Engineer: The target is a multidrug transporter from unclassified Candidatus Rokubacteria, or possibly one domain of it: MASILLVLTSSPASANGERALALSESLADQGHILTLCCLQDGVLLGSDRGPRESRSSLDRLLGRGARWVVLSEDLAARGLTLSSRAFPVDHAGVVALLAGAHDRVIGAL

The starting design is a 72-residue minibinder: FNPNRIWYLTKPVILILQRIVRKFIKRMERKEKAGKLKKDERKLKKDGKQVLKVLKGVPPMEFDEAIRVVTQ

Predicted complex (target, then binder):
């Protein structure tokens, strides 16, 4: 069991976004504690504009205790609203996550 | 900040993170010049500089390689 920061930068509708979500679910199934840091098109995770399957995958991850973090700048640039289940951050918040106590940082998108 | 943490990053993600960290550092430096940098912000600025150094030095991985490595 490890604390893992997953940086998600690709749309959940993209091939890379789908693979990143599959990786996330696999790591959660192994008992790792995940923080999902959504940047760029990764902020589309959970959006009604994205695939239903990606929203279902996110629901499962959150049900396993994953923390869902989104960069507010990237939401605003895309005209997206913040989900009540997401934690908004600015650039300082992203730096704090990168500098935090996570055992691994994964940015495979 | 833990410099021994394992980083599995593709090149596009490295560049995105570098941009964010650089913008943050620049903002903190402007606050410092104005005499408005708080103690916790000074610590985070120091941590941010270390994060940027790591991002500049970590070898990029291909997407499939990163997935294989982290699932072992």
């Amino acid at each position: 069991m490890a604390s893992i920061l997953l940086v998600l930068t690709s749309s959940p509708a993209s091939a890379n976004g789908e693979r990143a979500l599959a990786l996330s679910e696999s790591l959660a199934d192994q008992g790792h504690i995940l923080t999902l840091c959504c940047l760029q098109d990764g902020v589309l995770l959970g959006s009604d504009r994205g695939p239903r399957e990606s929203r279902s995958s996110l629901d499962r991850l959150l049900g396993r205790g994953a923390r869902w973090v989104v960069l507010s700048e990237d939401l605003a640039a895309r005209g997206l609203t913040l989900s009540s289940r997401a934690f908004p951050v600015d650039h300082a918040g992203v730096v704090a996550l990168l500098a935090g106590a996570h055992d691994r940082v994964i940015g495979a998108l | 900040f833990n410099p021994n943490r394992i980083w599995y990053l593709t090149k596009p993600v490295i560049l995105i993170l570098q941009r964010i960290v650089r913008k943050f550092i620049k903002r903190m430096e402007r606050k410092e010049k104005a005499g408005k940098l708080k103690k916790d912000e000074r610590k985070l600025k120091k941590d941010g500089k270390q994060v940027l150094k790591v991002l500049k030095g970590v070898p990029p991985m291909e997407f499939d390689e990163a997935i294989r490595v982290v699932t072992q």

Where does it sit?

Analyst: Its strand pairs with the target's Asp103 to Gly107 stretch. Its first two helices cover a largely hydrophobic surface around target Val95 and Leu98, and its third lies by target Arg19 and Leu23. All structures and binding changes here are computed, not measured in a lab.

Engineer: How is binding affected by Y8F/K23Q?

Analyst: It isn't, really, in the prediction, so the start remains the running best. On the binder's strand, Phe8 keeps the backbone hydrogen bonds and contact with target Ile106, but loses target Arg104. In the first helix, Gln23 meets target His91 as lysine does.

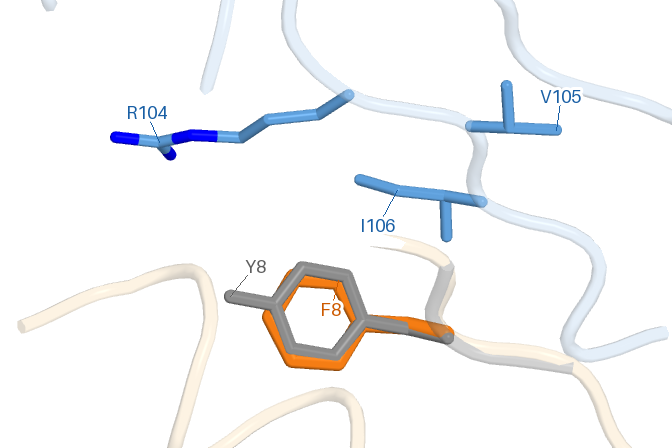
Y8F beside target Arg104, Val105 and Ile106, with the old side chain gray, the new one orange and the target's residues blue. Dashes in these pictures mark polar contacts in a single prediction; some don't hold up in repeat predictions, and the text doesn't count them.

Engineer: Classify binding after R5W/L17K as increased, decreased or unchanged.

Analyst: Predicted to be greatly decreased, so both edits are dropped. Beforehand, the binder's loop residue Arg5 hydrogen-bonds to the backbone of target Leu98, Gly100 and His102, while first-helix Leu17 rests against target Leu98. The variant cannot be placed reliably. Losing those bonds or burying a charge could each be responsible.

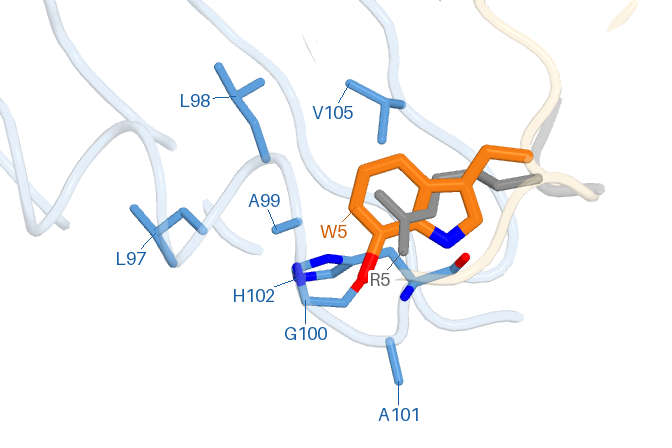
R5W with target Leu98, Gly100 and His102.

Engineer: Is the binder worse after I6S/L44F than the running best?

Analyst: No, it is expected to bind about the same, and neither edit stays. Binder position 6 bonds to target Asp103 and Val105 through its backbone, which serine preserves. In the second helix, Phe44 covers target Ala92, Val95 and Ala96, just as leucine does.

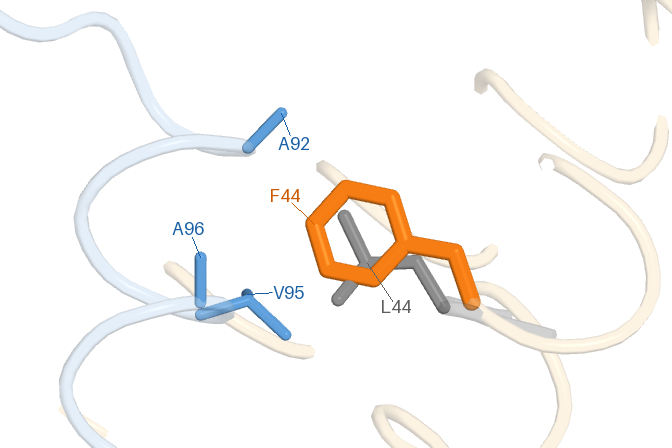
L44F with target Ala92, Val95 and Ala96.

Engineer: Claim: the I16Y/I20Y design binds better than the running best. Agree or disagree?

Analyst: Disagree; it is predicted to bind worse and is set aside. In the first helix, Tyr16 keeps target Thr9 and Gln40. Tyr20 trades target Val94 for Leu71 and adds hydrogen bonds to target Gln40 and Asp74. Those bonds may not repay the cost of fitting two bulky rings here.

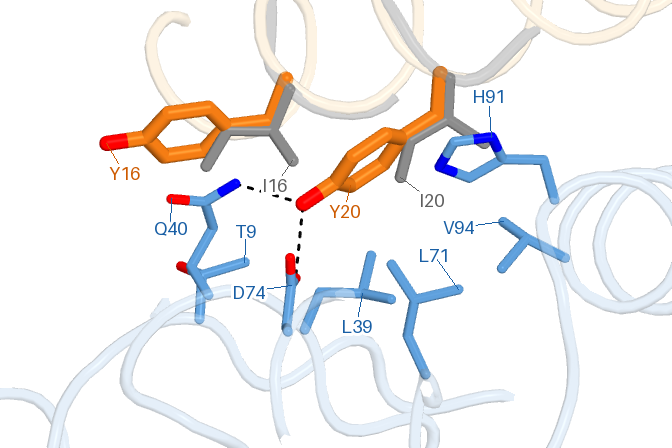
I20Y and I16Y with target Thr9, Gln40, Leu71, Asp74 and Val94.

Engineer: Is I16V/K23R a gain-of-affinity pair?

Analyst: No, predicted affinity is about unchanged, and the start stays. The binder's Arg23 adds a salt bridge to target Glu73, while the shorter Val16 loses target Thr9. The effects may cancel, or both may be small.

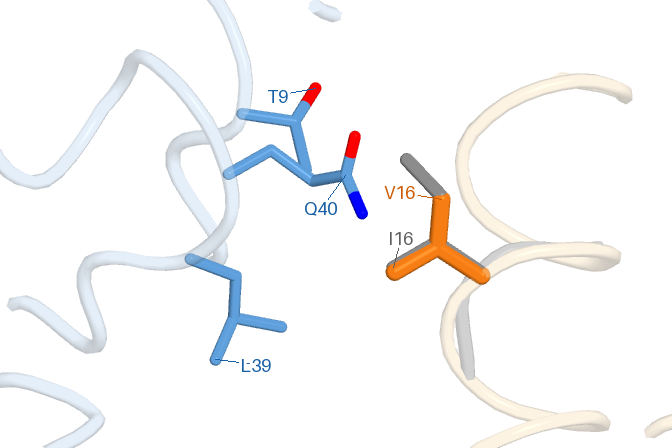
I16V with target Thr9, Leu39 and Gln40.

Engineer: How is binding affected by L9V/D47G?

Analyst: Hardly at all, as modelled, so neither is kept. Binder strand position 9 only grazes the target with either side chain. In the second helix, Gly47 gives up most of aspartate's contact with target Ala99.

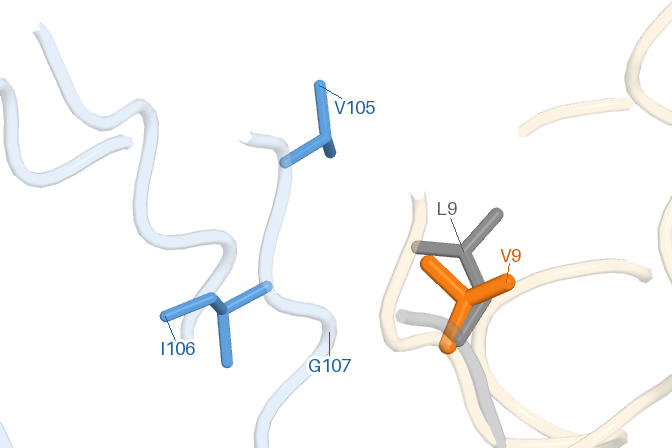
L9V with target Val105, Ile106 and Gly107.

Engineer: Does I6K/F63N leave binding increased, decreased or unchanged?

Analyst: Increased, by prediction, making this the running best. The binder's Lys6 keeps the strand pairing. In the third helix, Phe63 touches target Asn16, Arg19, Ala108 and Leu109, whereas Asn63 touches only Leu109. Fewer contacts don't explain a gain, though a small polar residue may suit this partly polar spot better.

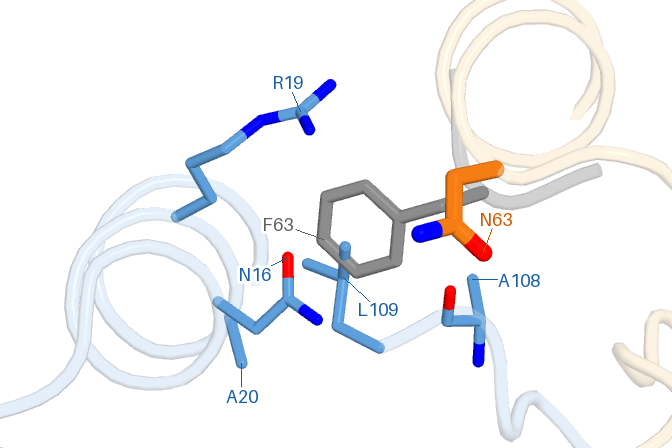
F63N with target Asn16, Arg19, Ala108 and Leu109.

Engineer: Is the binder worse after R5T/T10K?

Analyst: No, it is predicted to bind better, and both edits carry forward. Of arginine's bonds to the target backbone, binder Thr5 keeps only that to His102, and it touches target Arg104. Just past the strand, Lys10 retains the backbone pairing with target Gly107 and reaches Leu109, but loses threonine's side-chain bond and nears the like-charged target Arg19. Binder Phe1 gains a backbone bond to target Ala99, while binder Asp64 loses its salt bridge to Arg19. These mixed changes leave the cause unclear.

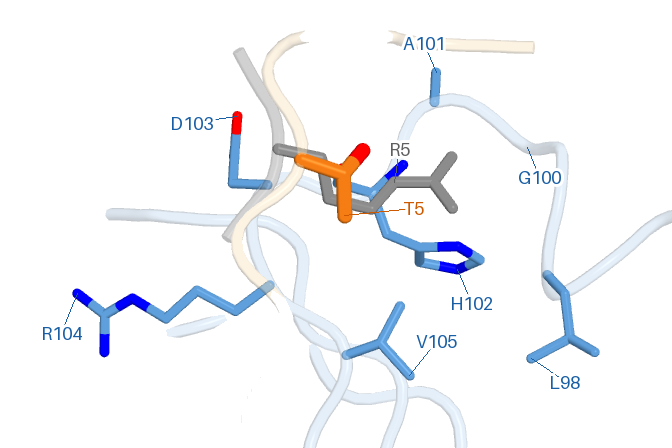
R5T with target Leu98, Gly100, His102 and Arg104.

Engineer: Claim: L17F/V70F beats the running best. Agree or disagree?

Analyst: Disagree; it is computed to be about equal and isn't kept. Binder Phe17 reaches beyond target Leu98 to Val7, Leu39 and Val94, but its helix neighbours lose contacts, suggesting that packing is merely redistributed. In the third helix, Phe70 exchanges target Leu23 for Ile106.

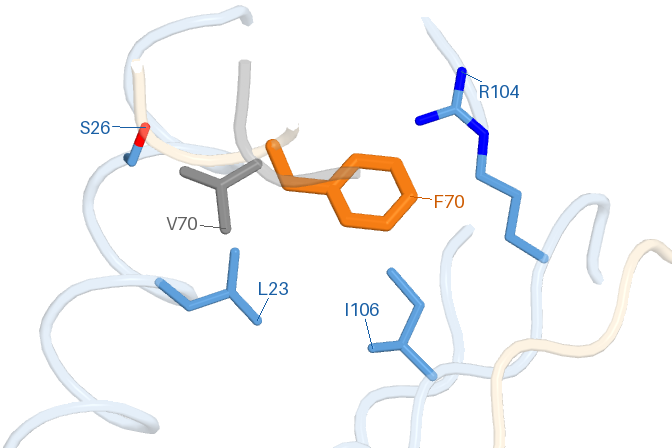
V70F with target Leu23, Ser26, Arg104 and Ile106.

Engineer: Does N63T/A66I gain affinity?

Analyst: Yes, predicted affinity improves, giving a new running best. By now the binder's Asn63 has no stable contact, whereas Thr63 hydrogen-bonds to the backbone of target Ala108 and touches Leu109. Binder Ile66 rests against that same Ala108, which alanine only brushes, and the salt bridge from binder Asp64 returns. Together the edits seem to seat the third helix better.

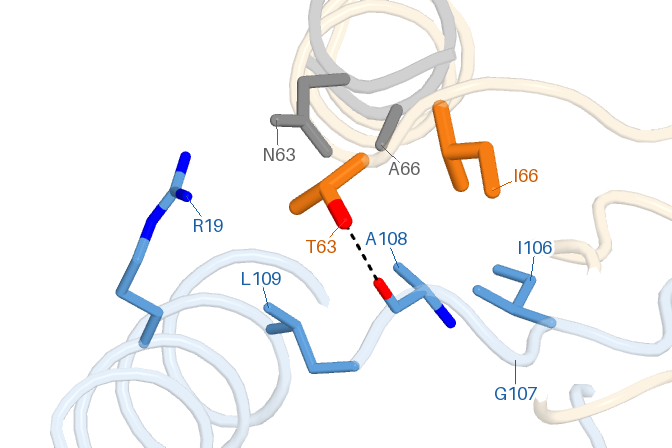
N63T and A66I with target Arg19, Ala108 and Leu109.

Engineer: How is binding affected by K10I/D64E?

Analyst: Very little in the prediction, so the running best stands. Binder Ile10 keeps the backbone bond to target Gly107 and adds contact with Leu109. Binder Glu64, acidic like aspartate, preserves the salt bridge to target Arg19.

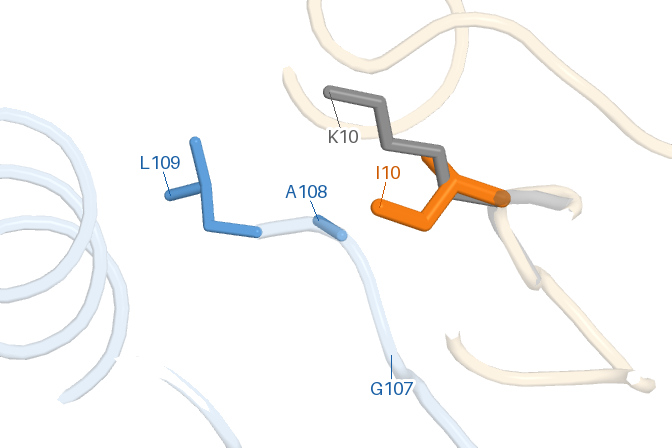
K10I with target Gly107, Ala108 and Leu109.

Engineer: Classify the effect of N2E/K6R on binding.

Analyst: Essentially unchanged, as computed, and neither is adopted. Binder loop residue Asn2 only skims the target; Glu2 gains a backbone bond to target Ala99 as binder Phe1 loses its own. Arg6 pairs with the target just as lysine does.

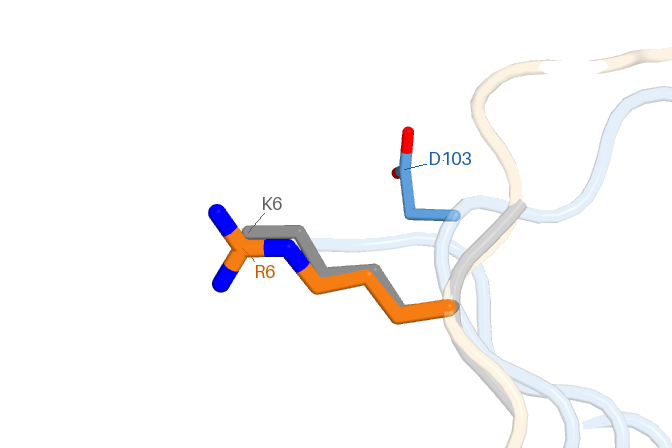
K6R with target Asp103.

Engineer: Is the binder worse after G48M/T71F?

Analyst: Yes, it is predicted to bind far worse, so both are dropped. In the second helix, Met48 reaches target Val95, Leu98 and Ala99, where glycine makes scant contact. In the third, Phe71 meets target Leu23 and Ser26 but loses a backbone hydrogen bond to target Gln30. Binder Ile20, Val21 and Lys23 all lose contacts, so the added bulk may displace the first helix.

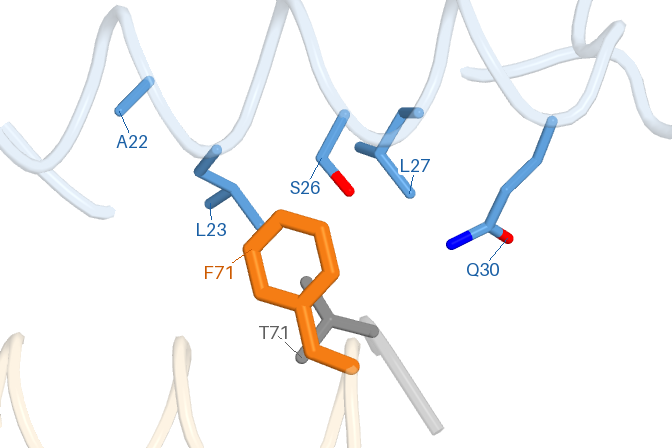
T71F with target Leu23, Ser26 and Gln30.

Engineer: Claim: F1R/K6V improves on the running best. Agree or disagree?

Analyst: Disagree; modelled binding is about equal, and nothing carries forward. At the binder's tip, Arg1 touches target Ala99 without phenylalanine's backbone bond. Val6 maintains the strand pairing, which apparently needs no positive charge.

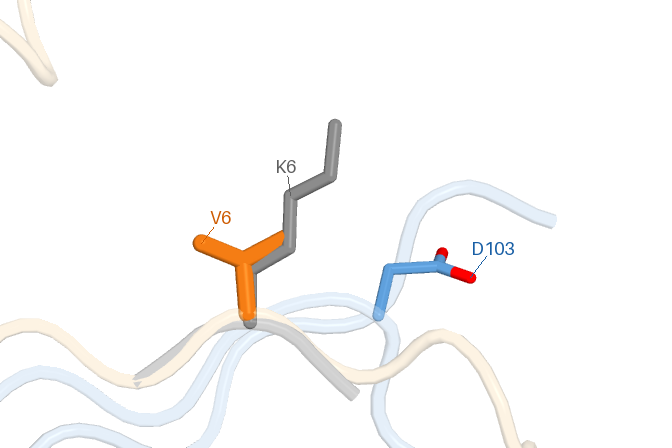
K6V with target Asp103.

Engineer: Is K10T/V58I a gain-of-affinity pair?

Analyst: No, expected affinity is about unchanged, so neither stays. Binder Thr10 keeps target Gly107 and Ala108, and loop position 58 makes no lasting contact either way. Restoring threonine without evident cost hints that R5T matters more than T10K in their joint gain.

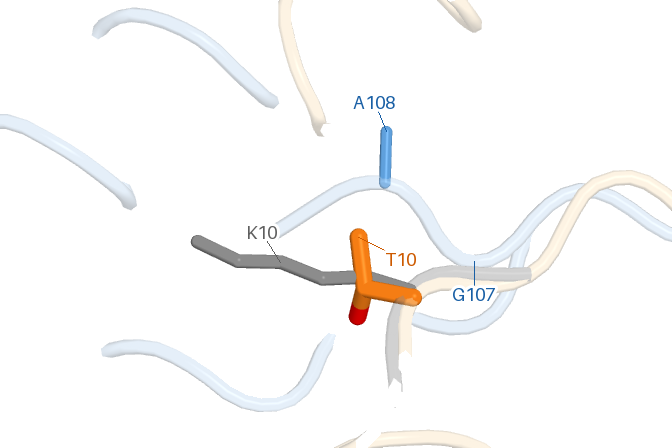
K10T with target Gly107 and Ala108.

Engineer: How is binding affected by K6Y/D64Q?

Analyst: It isn't much, by prediction, and the running best holds. Binder Tyr6 keeps the backbone bonds. Neutral Gln64 loses the salt bridge to target Arg19, suggesting that bridge is dispensable.

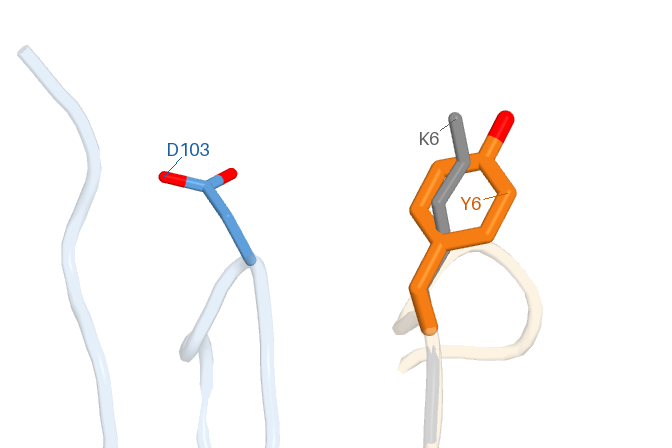
K6Y with target Asp103.

Engineer: Is binding increased, decreased or unchanged with Y8F/I67Q?

Analyst: About unchanged, as modelled, so neither is kept. Binder Phe8 holds target Arg104 and Ile106 without the hydroxyl. In the third helix, Gln67 swaps hydrophobic contact with target Leu23 for a hydrogen bond to target Arg19, plausibly an even trade.

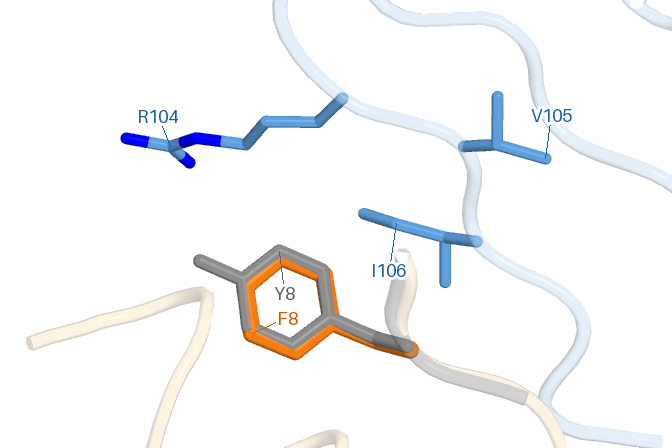
Y8F with target Arg104, Val105 and Ile106.

Engineer: Is the binder worse after V13L/L17M?

Analyst: No, it is predicted to bind about the same, and the running best stays. In the first helix, Leu13 trades target Val7 for Thr9, while Met17 picks up that Val7 and keeps target Leu98. Much the same surface stays covered.

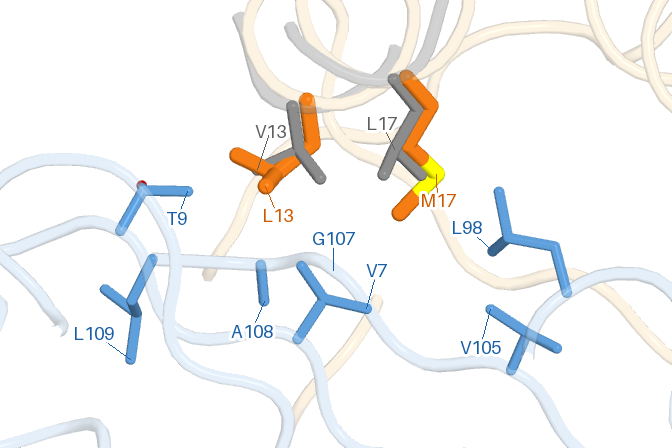
V13L and L17M with target Val7, Thr9, Leu98 and Gly107.

Engineer: Which design ranks best overall?

Analyst: The one carrying R5T/I6K/T10K/F63T/A66I, predicted to bind far better than the start, with a confidently modelled interface: FNPNTKWYLKKPVILILQRIVRKFIKRMERKEKAGKLKKDERKLKKDGKQVLKVLKGVPPMETDEIIRVVTQ

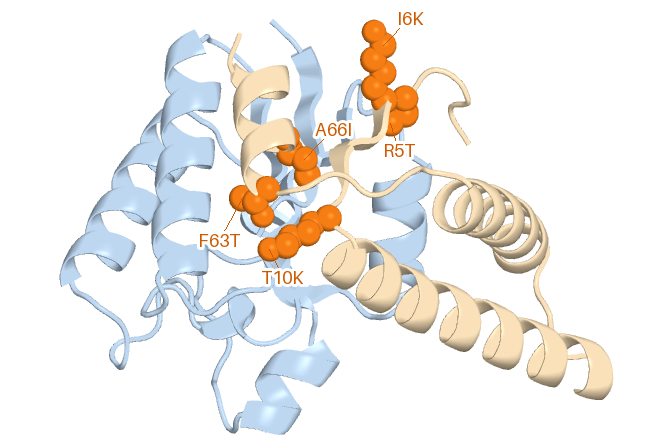
The whole final complex, target pale blue and binder pale orange, with side chains that differ from the start as orange spheres.

Engineer: What does this target want from a binder?

Analyst: The predictions favor backbone pairing from binder positions 6, 8 and 10 to target Asp103, Val105 and Gly107. Side chains can vary at 6 and 10, while the binder's aromatic Trp7 and a ring at 8 lie against the target. Hydrophobic binder residues at 13, 16, 17, 20, 21, 24, 44 and 51 cover the face containing target Val7, Leu39, Val95 and Leu98.

They also favor threonine at binder positions 5 and 63, each hydrogen-bonding to target backbone, and isoleucine at 66 against target Ala108, though each arrives with a partner edit. Salt bridges seem to add little.

The combinations to avoid, on these predictions, are tryptophan at 5 with lysine at 17, tyrosines at 16 and 20, and bulky residues at 48 and 71.